# Swaps in a minibinder against NADPH-dependent 7-cyano-7-deazaguanine reductase

The target was bacterial NADPH-dependent 7-cyano-7-deazaguanine reductase.

Target sequence: MPKKNESPEYSGLQDKIREMKIEPELDVIENIYADREYWVEYTTTEFTSICPKTGLPDFADLSIRYIPGPFLVEEKSLKLYLNAYRELGIFQENATNKILDDFVAKVKPRYISIDADWNKRGGIGTHVQAEWGDDTGE

Starting binder: MVDFDEMSPEEKERLREGIRKLYREFRKKGGKTLAAFVKLARKRFRGIRNYRELMREFSRLFQELEREYRREQQ

Predicted structure:
Amino acid sequence: MPKKNESPEYSGLQDKIREMKIEPELDVIENIYADREYWVEYTTTEFTSICPKTGLPDFADLSIRYIPGPFLVEEKSLKLYLNAYRELGIFQENATNKILDDFVAKVKPRYISIDADWNKRGGIGTHVQAEWGDDTGE
Amino acid sequence: MVDFDEMSPEEKERLREGIRKLYREFRKKGGKTLAAFVKLARKRFRGIRNYRELMREFSRLFQELEREYRREQQ
Repeated sequence: MPKKNESPEYSGLQDKIREMKIEPELDVIENIYADREYWVEYTTTEFTSICPKTGLPDFADLSIRYIPGPFLVEEKSLKLYLNAYRELGIFQENATNKILDDFVAKVKPRYISIDADWNKRGGIGTHVQAEWGDDTGE
Repeated sequence: MVDFDEMSPEEKERLREGIRKLYREFRKKGGKTLAAFVKLARKRFRGIRNYRELMREFSRLFQELEREYRREQQ
């Protein structure tokens, strides 16, 4: 049977997001205090991506908070990685979750929470919260 | 969704008591790490916005409760 190529009007455009490689990739440095737990937070008011339906930019206040494991995210790579979304057609929810997945894969935190407060479009504002945590210590 | 900064002092104290109760439950079930506690607390208190300030409060209380727990074990 042939594979289904179309169903919802946006599904085919977004199916590739999870396997997409965002370049430049996140990079890491060693956490020399891996024997204790502490928070690191990055915030930006400059995050933007392209709405797949309208072709217009979406804007967000983005907050990334994590408890480091073996690595810390290298800050310059994070800035460049996030800036790559400026030209990417991606739904707001998918952008937030893509950042989470890529961060977890590269930085390997004990816990991470991402909050994206997307600016209103057409009277609708969207807040996306995504989190991941290692299940150890439950 | 409730903004932590808009909570009254009384509401914040009720939240702090909820956090303390959750910590005791967490320890009774063998929980030990901040990361695990935060994951559990986020599920319990999902309706509170201004995540930055809330996480600072969790961290402060966790440290206090860890010290109290260690003293009680001696």

All structures and binding outcomes described here were computed, not measured.

## Lysine 39 to arginine, arginine 49 to valine

With these binder swaps in place, predicted binding fell. In helix 2, Lys39 had hydrogen-bonded to the target's Gly133 backbone and paired with its Asp135, while loop residue Arg49 had no steady partner. Although position 39 stayed positive, the mutant could not be placed reliably.

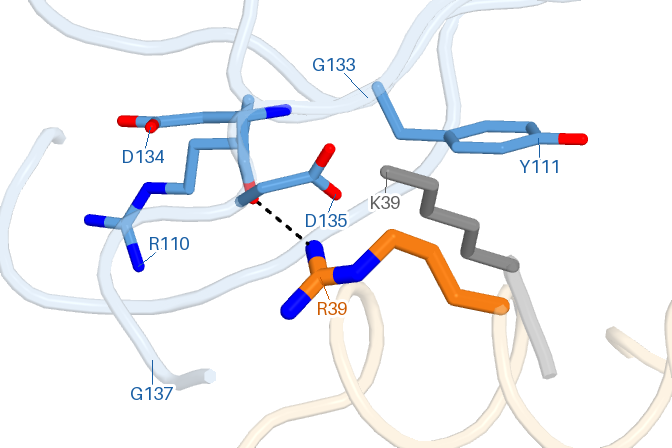
Binder lysine 39 (gray) to arginine (orange), with target residues including Gly133 and Asp135 in blue. Dashes in these pictures mark polar contacts in a single prediction; the discussion ignores those that don't recur across predictions.

## Threonine 33 to lysine, lysine 39 to serine, arginine 42 to tryptophan

These swaps seemed to hurt predicted binding, leaving the binder's position uncertain. They removed the salt bridges from binder Lys39 and Arg42 to target Asp135 and Glu131, which neutral serine and tryptophan could not replace.

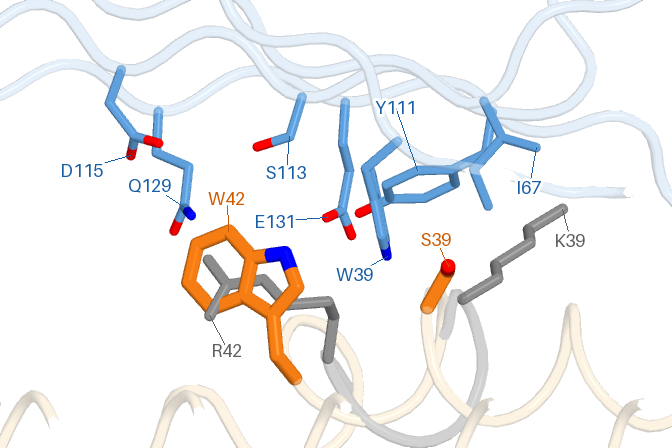
Lysine 39 to serine and arginine 42 to tryptophan, overlaid on the earlier pose near target Gln129 and Glu131.

## Alanine 35 to glutamine, arginine 52 to tyrosine

In our computational screen, this pair was predicted to weaken binding, and no dependable complex emerged. Binder Ala35 had rested against target Arg110, where glutamine may have been too bulky. Tyrosine lacked the charge that had paired Arg52 with target Glu41.

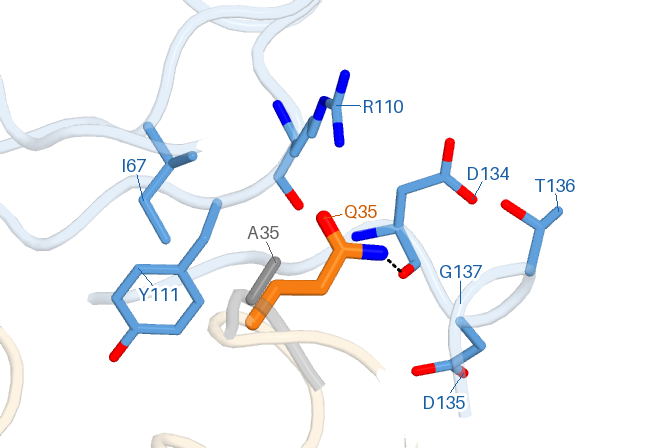
Alanine 35 to glutamine, near target Ile67 and Arg110.

## Methionine 55 to leucine, serine 59 to threonine

This mutant's predicted grip tightened greatly, making it the best design so far. Both helix 3 positions faced target Trp39. Leu55 kept methionine's contact with it, while Thr59 kept serine's hydrogen bond and added packing. Threonine's extra methyl and the less flexible leucine may have fitted the ring better, even though binder Tyr51 lost its contacts with target Tyr111 and Ser113.

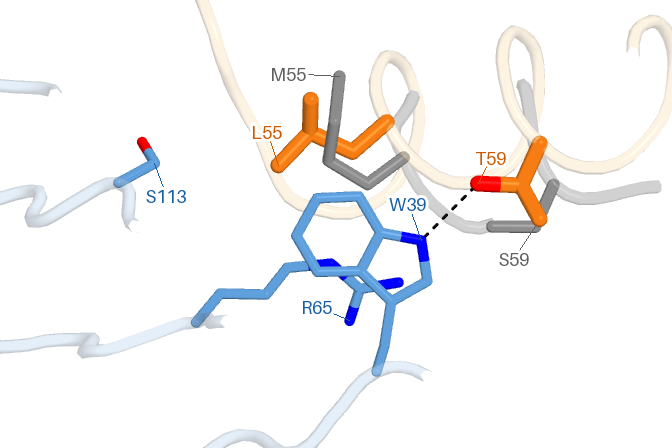
Methionine 55 to leucine and serine 59 to threonine, near target Trp39 and Arg65.

## Threonine 33 to serine, lysine 39 to arginine, leucine 55 to lysine

The prediction marked these swaps as strongly affinity-reducing, with no trustworthy pose. Lysine put a charge where binder Leu55 had covered target Trp39, a plausible cost that could not be separated from the other swaps.

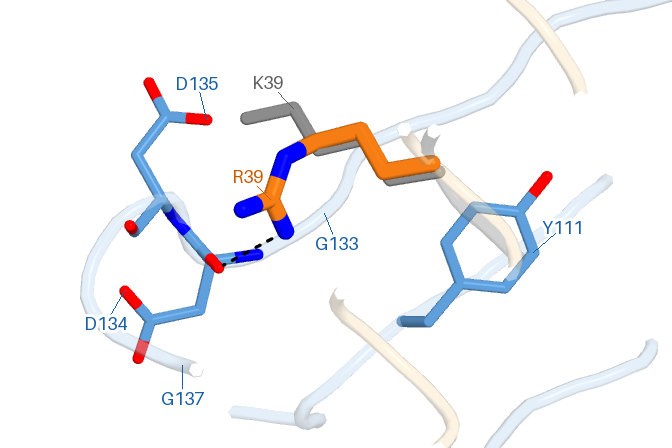
Lysine 39 to arginine, near target Gly133 and Asp135.

## Arginine 49 to threonine, asparagine 50 to histidine, threonine 59 to glycine

After these swaps, predicted affinity was far lower and the binding mode unclear. Binder Arg49 had lain against target His127, while Asn50 only grazed target Asp115. Glycine removed the side chain through which Thr59 held target Trp39, and may also have destabilized helix 3.

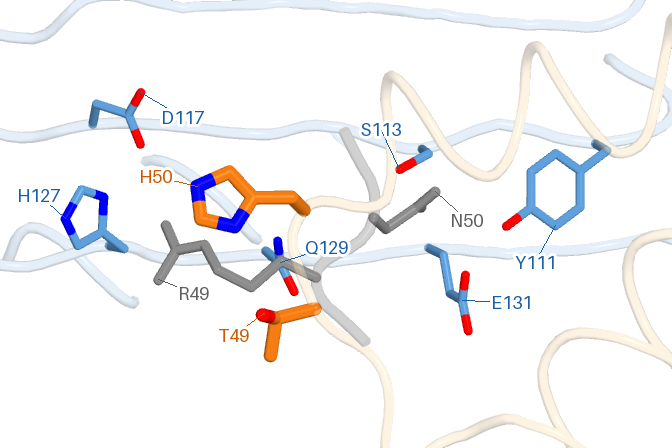
Arginine 49 to threonine and asparagine 50 to histidine, near target His127 and Gln129.

## Threonine 33 to tyrosine, arginine 52 to glutamate, threonine 59 to leucine

With these swaps in place, predicted binding fell sharply, and no convincing complex formed. Binder Arg52 had paired with target Glu41, which glutamate would probably repel. Leucine also lacked the hydroxyl that Thr59 had offered target Trp39.

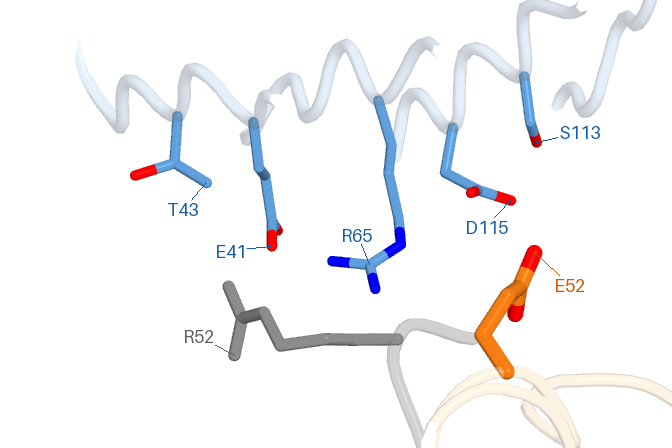
Arginine 52 to glutamate, overlaid on the earlier pose near target Glu41 and Arg65.

## Leucine 34 to serine, arginine 42 to glutamate

This pair seemed to hurt predicted binding badly, leaving no reliable pose. Serine gave up the bulk that binder Leu34 had pressed against target Glu37 and Ile67. Reversing the charge of Arg42 probably turned attraction to target Glu131 into repulsion.

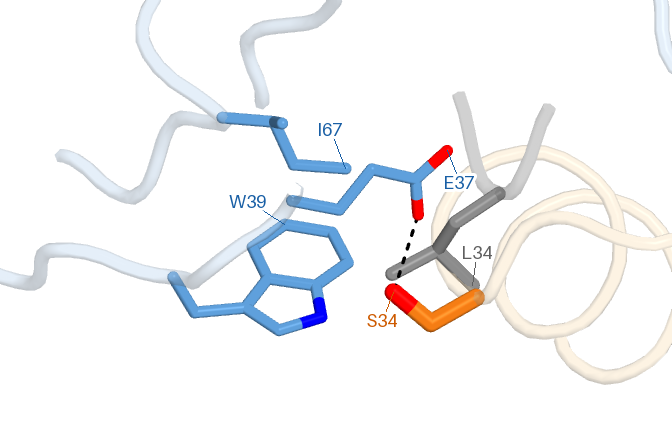
Leucine 34 to serine, near target Glu37, Trp39 and Ile67.

## Valine 38 to leucine, arginine 42 to isoleucine

In our screen, these swaps were predicted to weaken binding. Binder Leu38 met target Trp39 and Tyr111 as valine had, but Ile42 lost arginine's hydrogen bond to target Gln129 and salt bridge with Glu131. Binder Leu55 also came away from target Trp39, perhaps adding to the cost.

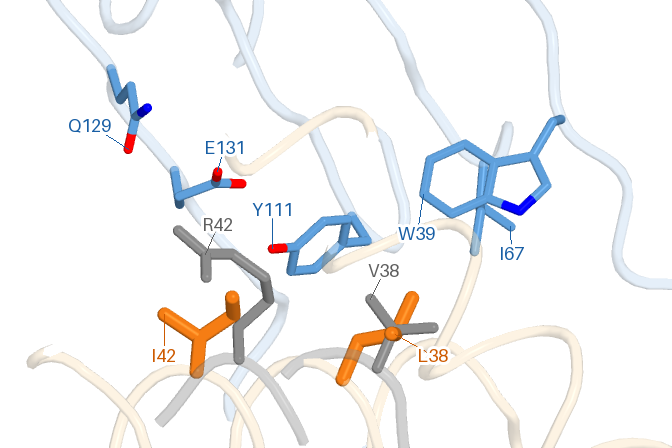
Valine 38 to leucine and arginine 42 to isoleucine, near target Tyr111 and Glu131.

## Leucine 34 to lysine, alanine 35 to valine

This mutant's modelled grip loosened greatly, and its placement was doubtful. Binder Leu34 and Ala35 had both hydrogen-bonded to target Glu37 through their backbones. A charge beside target Ile67, or a branched side chain against target Arg110, may have disturbed that arrangement.

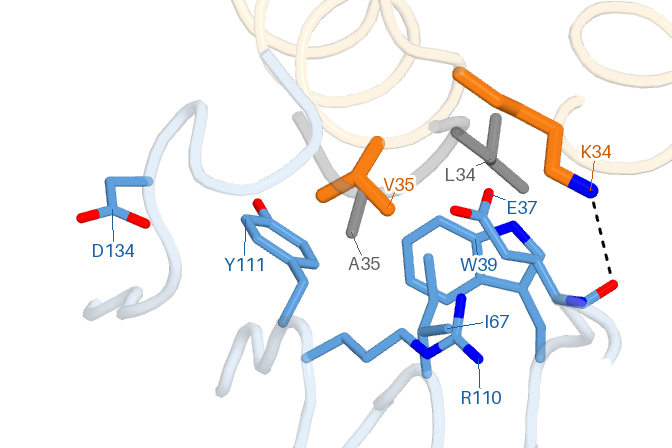
Leucine 34 to lysine and alanine 35 to valine, near target Glu37, Ile67 and Arg110.

## Leucine 34 to tyrosine, leucine 55 to aspartate

This pair was computed to be affinity-reducing. Binder Tyr34 kept leucine's contacts and added packing and a hydrogen bond with target Trp39, while Asp55 gained a salt bridge with target Arg65. These gains did not explain the result, though stripping water from aspartate beside the tryptophan may have been costly.

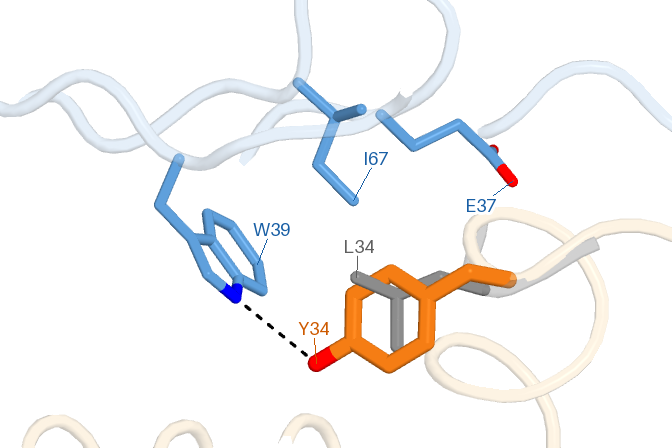
Leucine 34 to tyrosine, near target Glu37, Trp39 and Ile67.

## Asparagine 50 to alanine, tyrosine 51 to aspartate

After these swaps, predicted affinity was higher, and the mutant became the best design so far. Both old loop residues had only brushed the target. Ala50 now hydrogen-bonded through its backbone to target Arg65 and Gln129, although Asp51 made little contact. Binder Arg49 gained a salt bridge with target Asp115 and Thr33 a hydrogen bond to target Gly137, while Arg42 lost its bond to target Gln129. The smaller side chains may have let the loop settle closer.

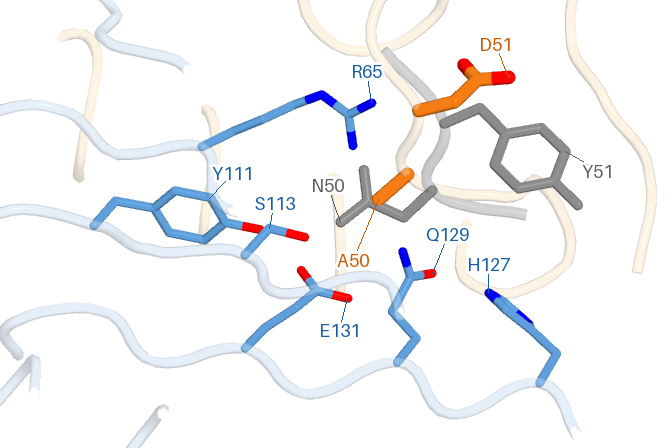
Asparagine 50 to alanine and tyrosine 51 to aspartate, near target Arg65 and Gln129.

## Glycine 31 to tyrosine, threonine 33 to glutamine

With this pair in place, predicted binding fell steeply, and the mutant found no clear position. Binder Gly31 had skimmed target Glu138, and Thr33 had bonded to the target's Gly137 backbone. Larger residues may have distorted the loop leading into helix 2.

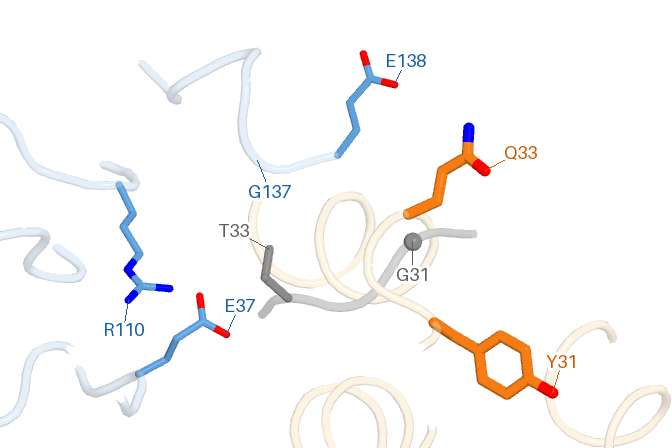
Glycine 31 to tyrosine and threonine 33 to glutamine, overlaid on the earlier pose near target Gly137 and Glu138.

## Alanine 35 to glutamate, arginine 49 to lysine, alanine 50 to serine

These swaps seemed to hurt predicted binding severely, giving no credible complex. Glutamate brought bulk and like charge to where binder Ala35 had met target Glu37. Lysine stayed positive, but may not have bridged target Asp115 and Asp117 as the broader tip of Arg49 had.

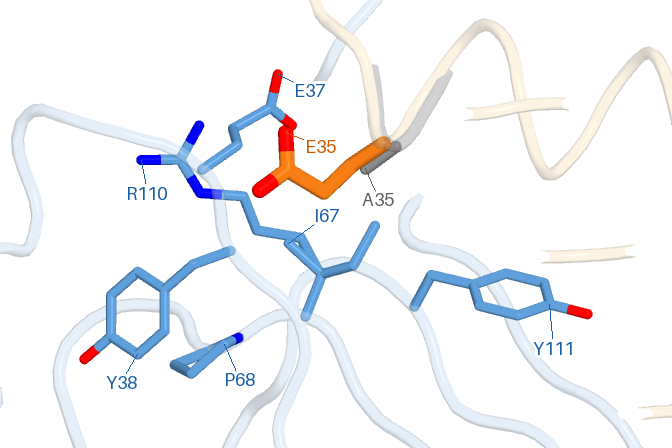
Alanine 35 to glutamate, overlaid on the earlier pose near target Glu37, Ile67 and Arg110.

## Alanine 35 to serine, leucine 55 to glutamate

In our screen, this pair was predicted to weaken binding greatly. Binder Ser35 added a hydrogen bond to target Glu37 but lost alanine's contact with Ile67. Glu55 paired with target Arg65 and bonded to Ser113. Meanwhile, binder Thr33, Arg49 and Ala50 lost their links to target Gly137, Asp115 and Arg65, respectively. Those losses, or a charge against target Trp39, may have outweighed the gains.

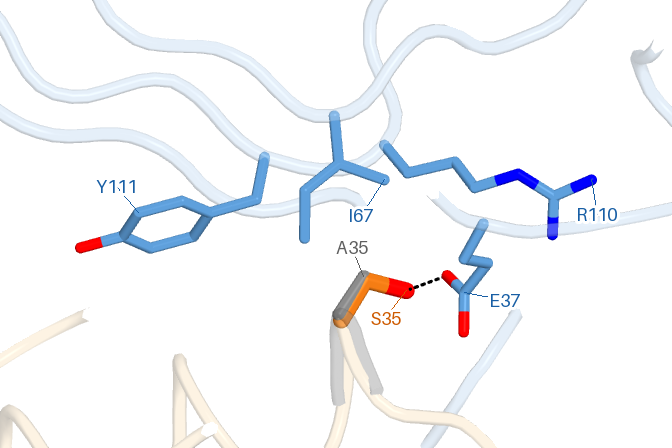
Alanine 35 to serine, near target Glu37, Ile67 and Arg110.

## Isoleucine 19 to serine, lysine 39 to valine, leucine 40 to alanine

This mutant's predicted grip tightened, and it became the best design so far. Binder Val39 lay against target Gly133 and Asp135 without lysine's hydrogen bond or salt bridge, and Thr33 lost its bond to target Gly137. Binder positions 19 and 40 had no steady target partner before or after. The contacts did not explain the gain.

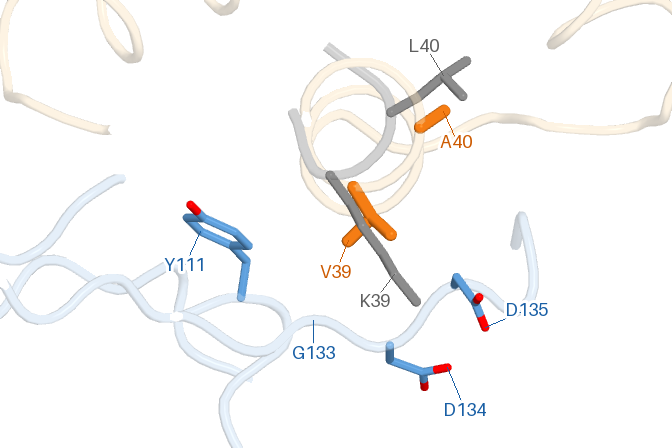
Lysine 39 to valine and leucine 40 to alanine, near target Gly133 and Asp135.

## Phenylalanine 26 to leucine, phenylalanine 37 to leucine

The prediction marked this pair as strongly affinity-reducing. Neither binder position engaged the target steadily, before or after, so the rings may have braced helices 1 and 2. Binder Arg49, Arg52 and Leu55 lost interactions with target His127, Glu41 and Trp39, respectively, while binder Arg56 took over the Glu41 salt bridge, suggesting a shifted fit.

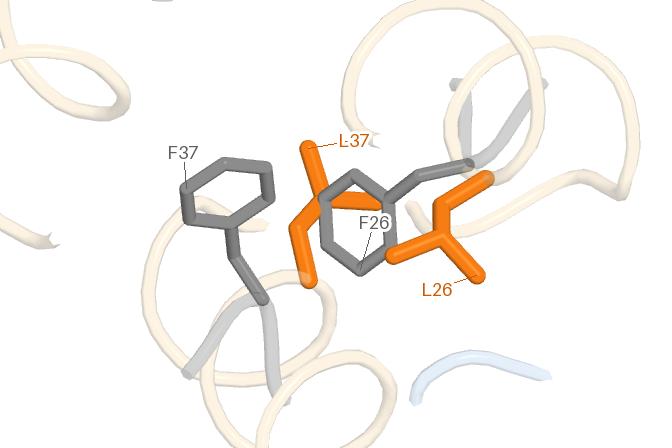
Phenylalanines 26 and 37 to leucine, with the old binder overlaid on the new pose and no target residue near enough to show.

## The final design

The best design overall came from isoleucine 19 to serine, lysine 39 to valine and leucine 40 to alanine, added to the earlier Ala50, Asp51, Leu55 and Thr59. It was predicted to bind far better than the start, with a confidently modelled interface.

Final binder: MVDFDEMSPEEKERLREGSRKLYREFRKKGGKTLAAFVVAARKRFRGIRADRELLREFTRLFQELEREYRREQQ

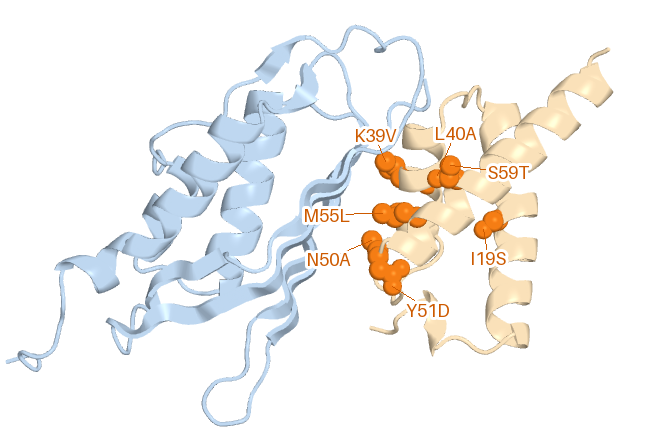
The whole final complex, with the target pale blue, the binder pale orange and side chains that differ from the start as orange spheres.

## What this target wanted from a binder

Every mutant combined swaps, so preferences at single positions remained inferences. On binder helix 2, the predictions favored nonpolar Leu34 and small Ala35 against target Ile67, with their backbones bonded to target Glu37. They also favored compact Val38 against target Tyr111 and positive Arg42 opposite target Glu131. Valine served at binder position 39 without a salt bridge.

In the following loop, they favored Arg49 beside target Asp115 and Asp117, and the small Ala50 and Asp51 pair, with the Ala50 backbone finally bonded to target Ser113 and Gln129. On helix 3, they favored positive Arg52 facing target Glu41, with nonpolar Leu55 and the Thr59 hydroxyl at target Trp39.

The predictions disfavored mutants with a charge at binder position 55, anything larger than alanine at 35, arginine lost from 42, 49 or 52, added bulk at 31 and 33, or leucines replacing Phe26 and Phe37. Extra polar contacts alone did not ensure better predicted binding.